Substitutions in a nanobody directed at a Sphingobacteriales ACT domain-containing protein

The target was an ACT domain-containing protein from Sphingobacteriales bacterium 44-61.

Target sequence: MKDLTAEVIKKSCAFVLQISDPGDTLRRLAMFFQDRHIIIDNLSMHRFRSGEAMLIIHCQVEKDRVGRTVQLLEELGGIIELEMLK

Starting nanobody, numbered sequentially along the chain: QVQLQESGGGLVQAGGSLRLSCAASGITSGVKFYAWYRQTPGKQRERIAIIITQQQEYYVDSVKGRFTISRDDAKNTMYLQMNSLIPEDTAVYYCNLIVVEGGEADRFWGRGTQVTVSS

This is the structural model for those sequences.
Amino acid sequence: MKDLTAEVIKKSCAFVLQISDPGDTLRRLAMFFQDRHIIIDNLSMHRFRSGEAMLIIHCQVEKDRVGRTVQLLEELGGIIELEMLK
Amino acid sequence: QVQLQESGGGLVQAGGSLRLSCAASGITSGVKFYAWYRQTPGKQRERIAIIITQQQEYYVDSVKGRFTISRDDAKNTMYLQMNSLIPEDTAVYYCNLIVVEGGEADRFWGRGTQVTVSS
Repeated sequence: MKDLTAEVIKKSCAFVLQISDPGDTLRRLAMFFQDRHIIIDNLSMHRFRSGEAMLIIHCQVEKDRVGRTVQLLEELGGIIELEMLK
Repeated sequence: QVQLQESGGGLVQAGGSLRLSCAASGITSGVKFYAWYRQTPGKQRERIAIIITQQQEYYVDSVKGRFTISRDDAKNTMYLQMNSLIPEDTAVYYCNLIVVEGGEADRFWGRGTQVTVSS
């Protein structure tokens, strides 16, 4: 590892999530992103009458970690559906 | 009141193309996003495509490269261009949309349109 000045390449990601128990699931998501040092550029949540919610999260993820991040997100409690756009 | 009308379904031979449309009426706030689902008998509905903006779209692997979702906000209409159709694409296709007003989301479904792909 001679040159540590190489820039880490990040990919703009948009996640569309259907979640249950929105308050608790939001807490878990916030910790998930904080633990991985993923900066959230934008977050919007739209609560359904069922008590579920739709979340849209825009963030930057290191290009070589995108696949693993998606795998771990899919396993997070309270995530009903998860899609990554493009 | 929001109403959805799907059109463009039908019978087509394998390798052919269809274009589905979903026209929404009664929309007072803009549509947040649209999705296409499909369902075969005995199975749960499957979301196959979703569009938030013209540059933010997702497809399941089985349709990627063959199907294109698009939206025309002036007409409150969504489209699904389906190319290179195969018999496995045979299903009822449903329009779904989310409208947000006053911080509350409402989900609406169309009645579905049958697509049948013959070999």

All structures and binding effects described here were computed from models, not measured.

Step 1 introduced Gln56Tyr/Tyr58Ile/Val100Leu/Asp106Phe into the nanobody. Gln56 had grazed target Ala14, His58 and Leu85, while Tyr58 lay against target Leu85 and hydrogen-bonded to Glu83. Val100 had contacted target His46, and Asp106 formed a salt bridge with target Arg49. Computed binding went down, and the starting design remained the current lead. No reliable pose emerged; losing two polar interactions may have contributed.

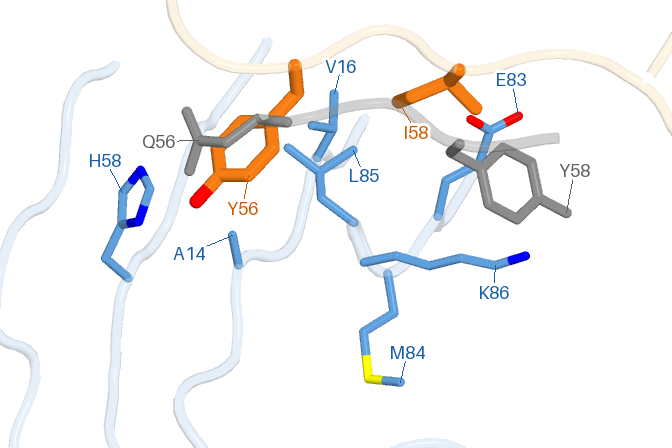
Gln56Tyr/Tyr58Ile near target His58, Glu83 and Leu85, with old side chains gray, new ones orange and target residues blue. Throughout, dashed lines are the polar contacts of just the one model drawn; the discussion ignores those that don't recur across predictions.

Step 2 tested Ile50Leu/Val100Met/Glu104Asp/Arg107Gln. Ile50 had brushed target Val16 and Leu85, Val100 met target His46, and Glu104 paired with target Arg49. Arg107 had hydrogen-bonded to target Gln18 and rested on Phe48. The variant underperformed in silico and was dropped. Its placement was uncertain, and no single substitution could be blamed.

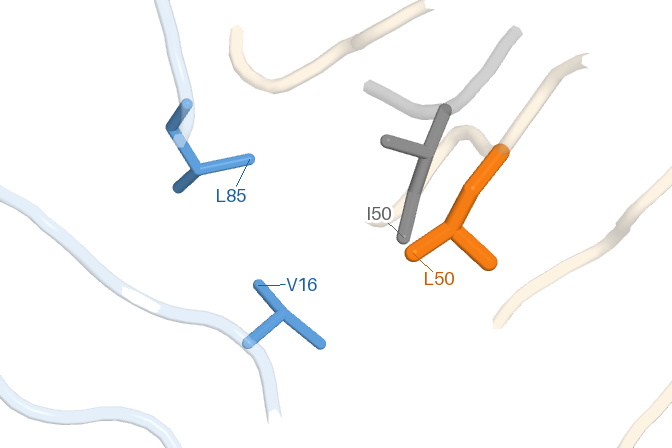
Ile50Leu beside target Val16 and Leu85.

Step 3 combined Ile52Phe/Gln56Tyr in CDR2, where Ile52 had packed against target Ile56 and Leu85, and Gln56 made only glancing contacts. The predicted effect was negative, and the pair was discarded. The complex could not be modelled confidently; two added rings may have crowded this patch.

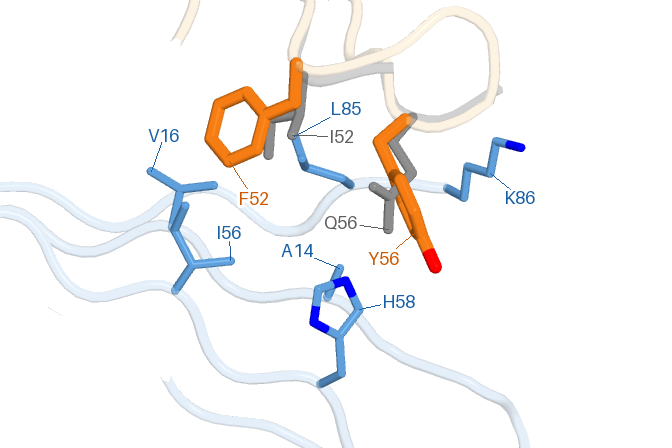
Ile52Phe/Gln56Tyr near target Ile56, His58 and Leu85.

Step 4 made Ala105Asp in CDR3. The alanine had nestled against target His46 and Phe48, with a backbone hydrogen bond to target Arg47. The variant came out behind in the prediction, so alanine stayed. There was no dependable pose, perhaps because a carboxylate is costly to bury in so close a fit.

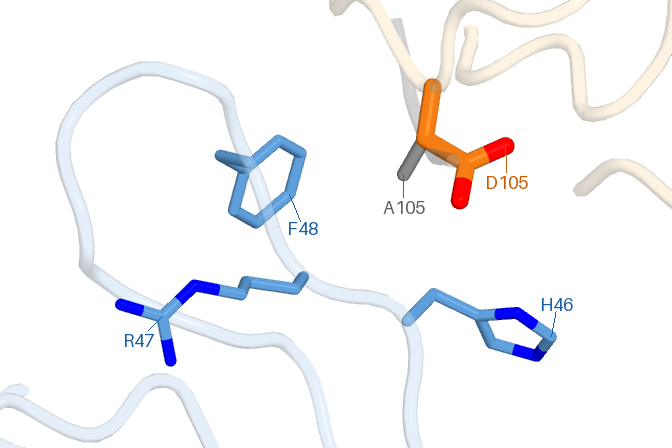
Ala105Asp overlaid on the earlier pose, with target His46, Arg47 and Phe48.

Step 5 tried Ile98Leu at a CDR3 residue resting on target Phe48. Computed binding fell, and leucine was not kept. No reliable pose was found. Because the two residues are similarly hydrophobic, side-chain shape probably mattered.

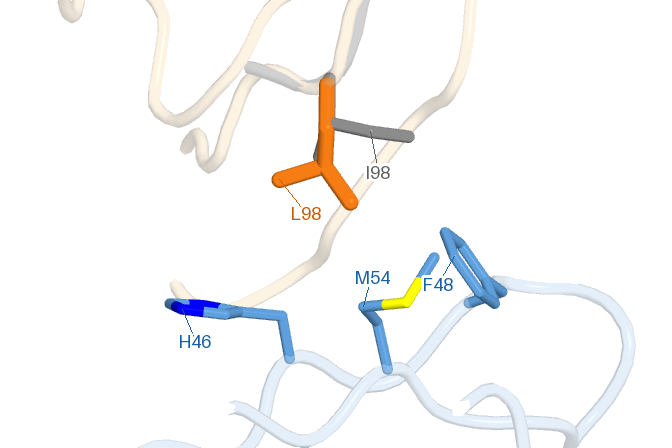
Ile98Leu near target His46, Phe48 and Met54.

Step 6 changed the same contact with target Phe48 through Ile98Asn. This variant also underperformed in silico and was set aside. Its binding mode was unresolved, but a small polar amide would be expected to cover an aromatic ring poorly.

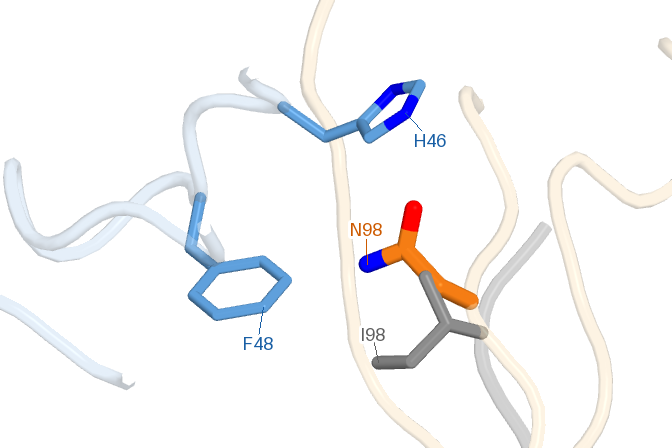
Ile98Asn beside target His46 and Phe48.

Step 7 introduced Arg107Leu, replacing the CDR3 residue that hydrogen-bonded to target Gln18 and leaned on Phe48. The predicted effect was negative, leaving the starting design as the current lead. No confident placement was obtained, suggesting that this interface depended on the arginine's contacts.

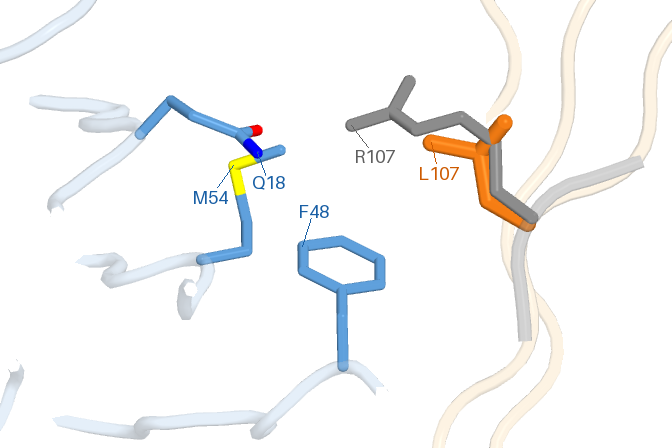
Arg107Leu overlaid on the earlier pose, with target Gln18, Phe48 and Met54.

Step 8 applied Phe33Trp/Gln54Gly/Ile98Phe/Glu104Phe. Phe33, in CDR1, had touched target Met54, and Gln54 had no persistent partner. Ile98 had met target Phe48, and Glu104 formed a salt bridge with target Arg49. Computed binding went up, and the variant became the current lead. Trp33 spanned target Val16, Met54 and Ile56, Phe98 covered target His46, Phe48 and Met54, and Phe104 lay against target Arg49; Gly54 made no steady contact. Nanobody Gln55 gained a hydrogen bond to target His58, and nanobody Ile50 and Tyr58 gained packing against target Leu85 and Lys86, respectively. Broader nonpolar coverage of the target's strands plausibly outweighed the loss of salt bridges to its Arg49 and Glu81, although no substitution was isolated.

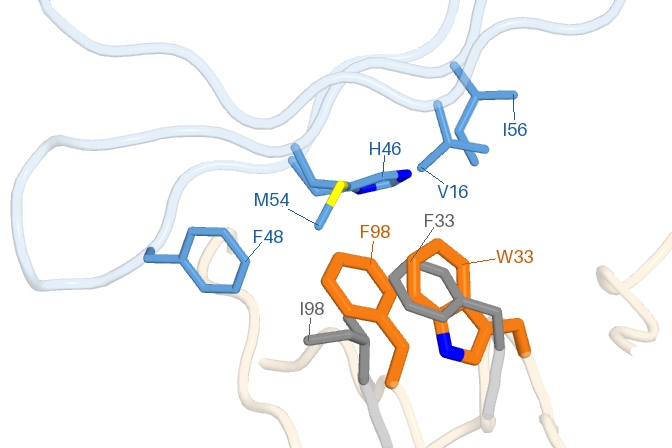
Ile98Phe/Phe33Trp with target Val16, His46, Phe48, Met54 and Ile56.

Step 9 tested Tyr58Lys/Phe98Asp/Gly103Asp/Phe104His. Tyr58 now contacted target Ala14, Leu85 and Lys86 and hydrogen-bonded to target His58. Phe98 had covered target His46, Phe48 and Met54, Gly103 skimmed target Arg47, and Phe104 met target Arg49. The variant came out far behind in the prediction and was rejected. It had no credible pose, probably because charged or polar groups replaced three interface rings.

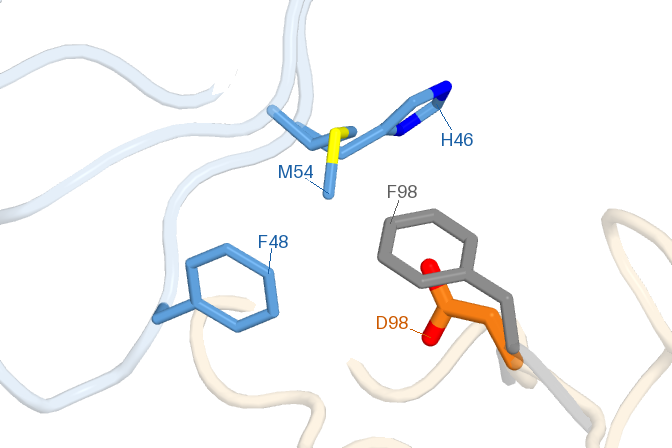
Phe98Asp overlaid on the earlier pose, with target His46, Phe48 and Met54.

Step 10 introduced Lys32Ile/Gln55Phe. Lys32, in CDR1, had lain against target His46, and Gln55, in CDR2, hydrogen-bonded to target His58. The pair outperformed the current lead in silico and was carried forward. Ile32 kept the contact with target His46, while Phe55 packed against target Asn42 and His58. Nanobody Phe104 spread onto target Arg47 and Phe48, and nanobody Val100 left target His46. The added packing may have more than repaid the lost hydrogen bond, but the two contributions were not separated.

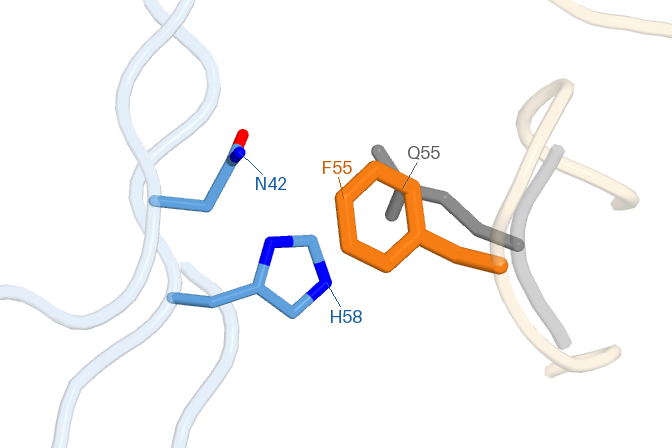
Gln55Phe beside target Asn42 and His58.

Step 11 returned to Arg107Leu, with the arginine now making only its hydrogen bond to target Gln18. The predicted effect was positive, and the variant became the current lead. Leu107 merely brushed target Phe48, and nanobody Ala105 lost its contact with that ring, so the contacts did not explain the gain. The contrast with step 7 suggested that the enlarged aromatic interface had made the arginine dispensable.

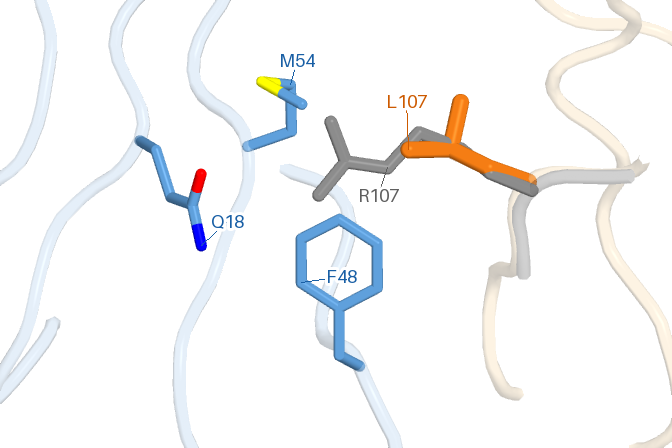
Arg107Leu near target Gln18, Phe48 and Met54.

Step 12 made Ile50Leu/Tyr58Lys. Ile50 had contacted target Leu85, while Tyr58 engaged target Ala14, His58, Leu85 and Lys86. Computed binding dropped sharply, and neither was retained. Leu50 still met target Leu85, but Lys58 only grazed target Lys86. Nanobody Ile52 lost target Ile56, and the salt bridge from nanobody Asp61 to target Lys86 disappeared. Exchanging the ring for a positive charge beside a target lysine was the likelier cause, though it was not tested alone.

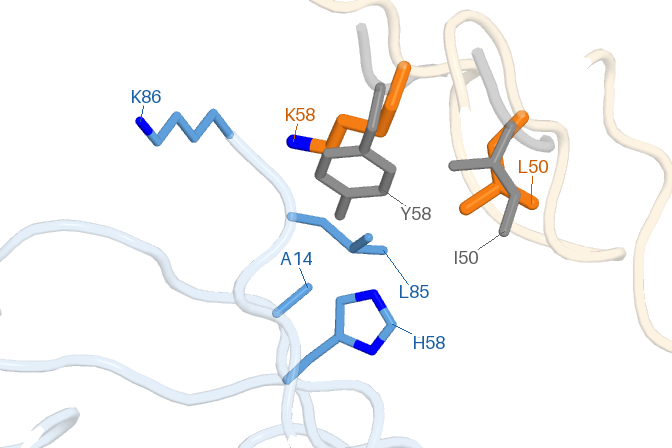
Tyr58Lys/Ile50Leu with target Ala14, His58, Leu85 and Lys86.

Step 13 tried Thr53Ile/Asp106Glu. Thr53 had no stable target contact, and Asp106 lightly touched target Phe48. Computed binding was essentially unchanged, and the current lead stood. Ile53 found no partner and Glu106 made the same marginal contact, consistent with both being peripheral.

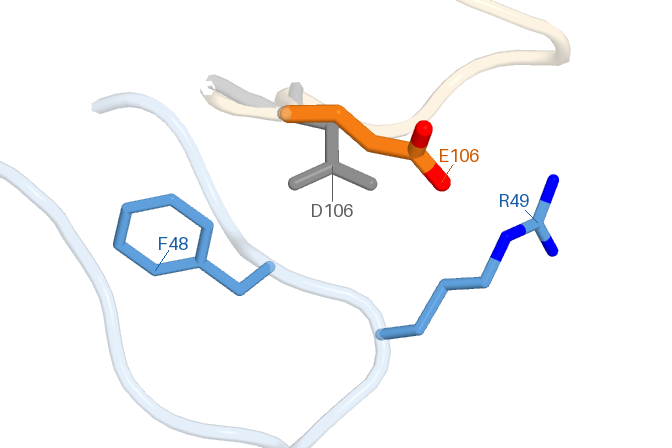
Asp106Glu near target Phe48 and Arg49.

Step 14 introduced Val31Ile at a CDR1 position without a steady target contact. The variant came out about level in the prediction and was not adopted. Isoleucine likewise engaged nothing, so its extra carbon presumably had little to contribute.

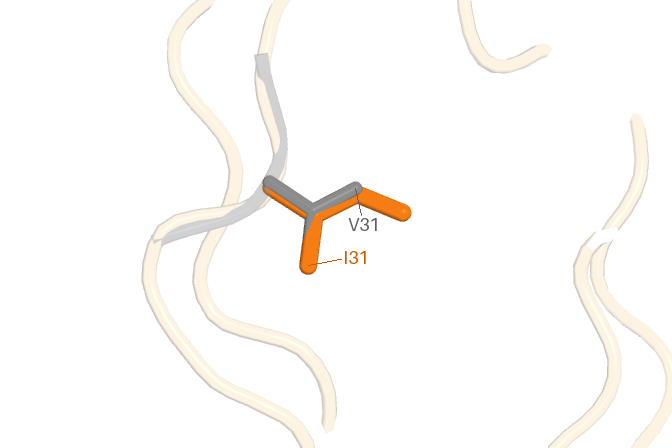
Val31Ile, with no target residue near enough to be drawn.

Step 15 combined Gln56Gly/Phe104Tyr/Asp106Glu/Leu107Asn. Gln56 now lacked a steady partner, Phe104 lay across target Arg47, Phe48 and Arg49, and Asp106 and Leu107 skimmed target Phe48. The variant underperformed in silico and was discarded. Tyr104 preserved the ring's contacts, while the other three new residues made no lasting ones. Nanobody Gly54 and Phe55 gained contacts around target Asn42, Leu43 and Ile56. However, nanobody Ile50, Tyr58 and Phe98 lost interactions with target Leu85, His58 and His46, respectively, suggesting an unfavorable shift in the fit.

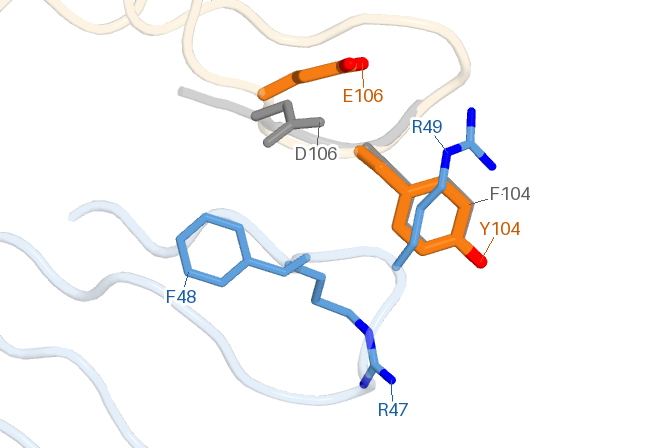
Phe104Tyr/Asp106Glu with target Arg47, Phe48 and Arg49.

Step 16 tested Ile32Asp/Ile52Val, at residues that had packed against target His46 and Ile56, respectively. The predicted effect was strongly negative, and both isoleucines stayed. No trustworthy pose resulted; the new charge, the shorter side chain or both may have undermined the packing.

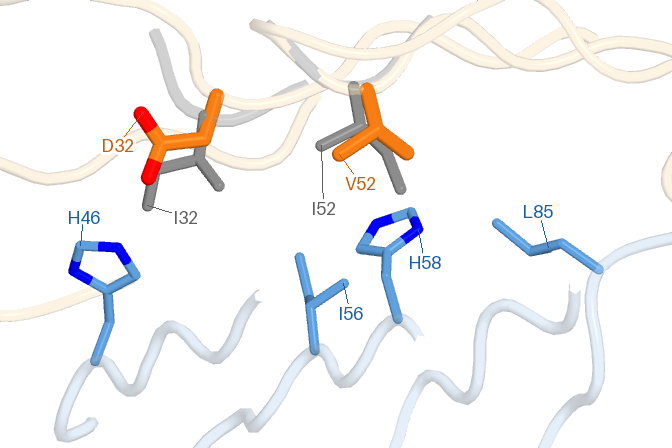
Ile52Val/Ile32Asp near target His46, Ile56, His58 and Leu85.

The best design was that of step 11, carrying Lys32Ile/Phe33Trp/Gln54Gly/Gln55Phe/Ile98Phe/Glu104Phe/Arg107Leu. Its interface was confidently modelled, and it came out far ahead of the start in the prediction.

Final nanobody: QVQLQESGGGLVQAGGSLRLSCAASGITSGVIWYAWYRQTPGKQRERIAIIITGFQEYYVDSVKGRFTISRDDAKNTMYLQMNSLIPEDTAVYYCNLFVVEGGFADLFWGRGTQVTVSS

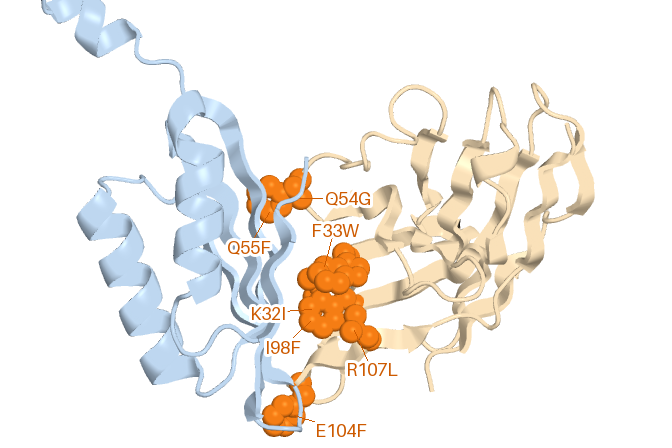
The final complex, with the target pale blue, the nanobody pale orange and side chains differing from the start shown as orange spheres.

Overall, the predictions favored broad aromatic coverage of the target's strands: nanobody Trp33 over target Val16, Met54 and Ile56, Phe98 over target His46, Phe48 and Met54, and Phe104 along target Arg47 to Arg49. In CDR2, they favored Phe55 against target Asn42 and His58, and Tyr58 for both packing near target Leu85 and hydrogen bonding to target His58. Isoleucines at nanobody positions 32, 50 and 52 supplied aliphatic packing, while small Ala105 accommodated a backbone hydrogen bond to target Arg47. Salt bridges from framework Arg47 and Asp61 to target Glu83 and Lys86 completed the interface.

The predictions disfavored aspartate at nanobody position 105 and, within combined substitutions, aspartate at 32 or 98, lysine at 58, and phenylalanine or valine at 52. Conservative changes at 31, 53 and 106 offered no computed gain, and leucine at 107 was favored only once the aromatic contacts were in place.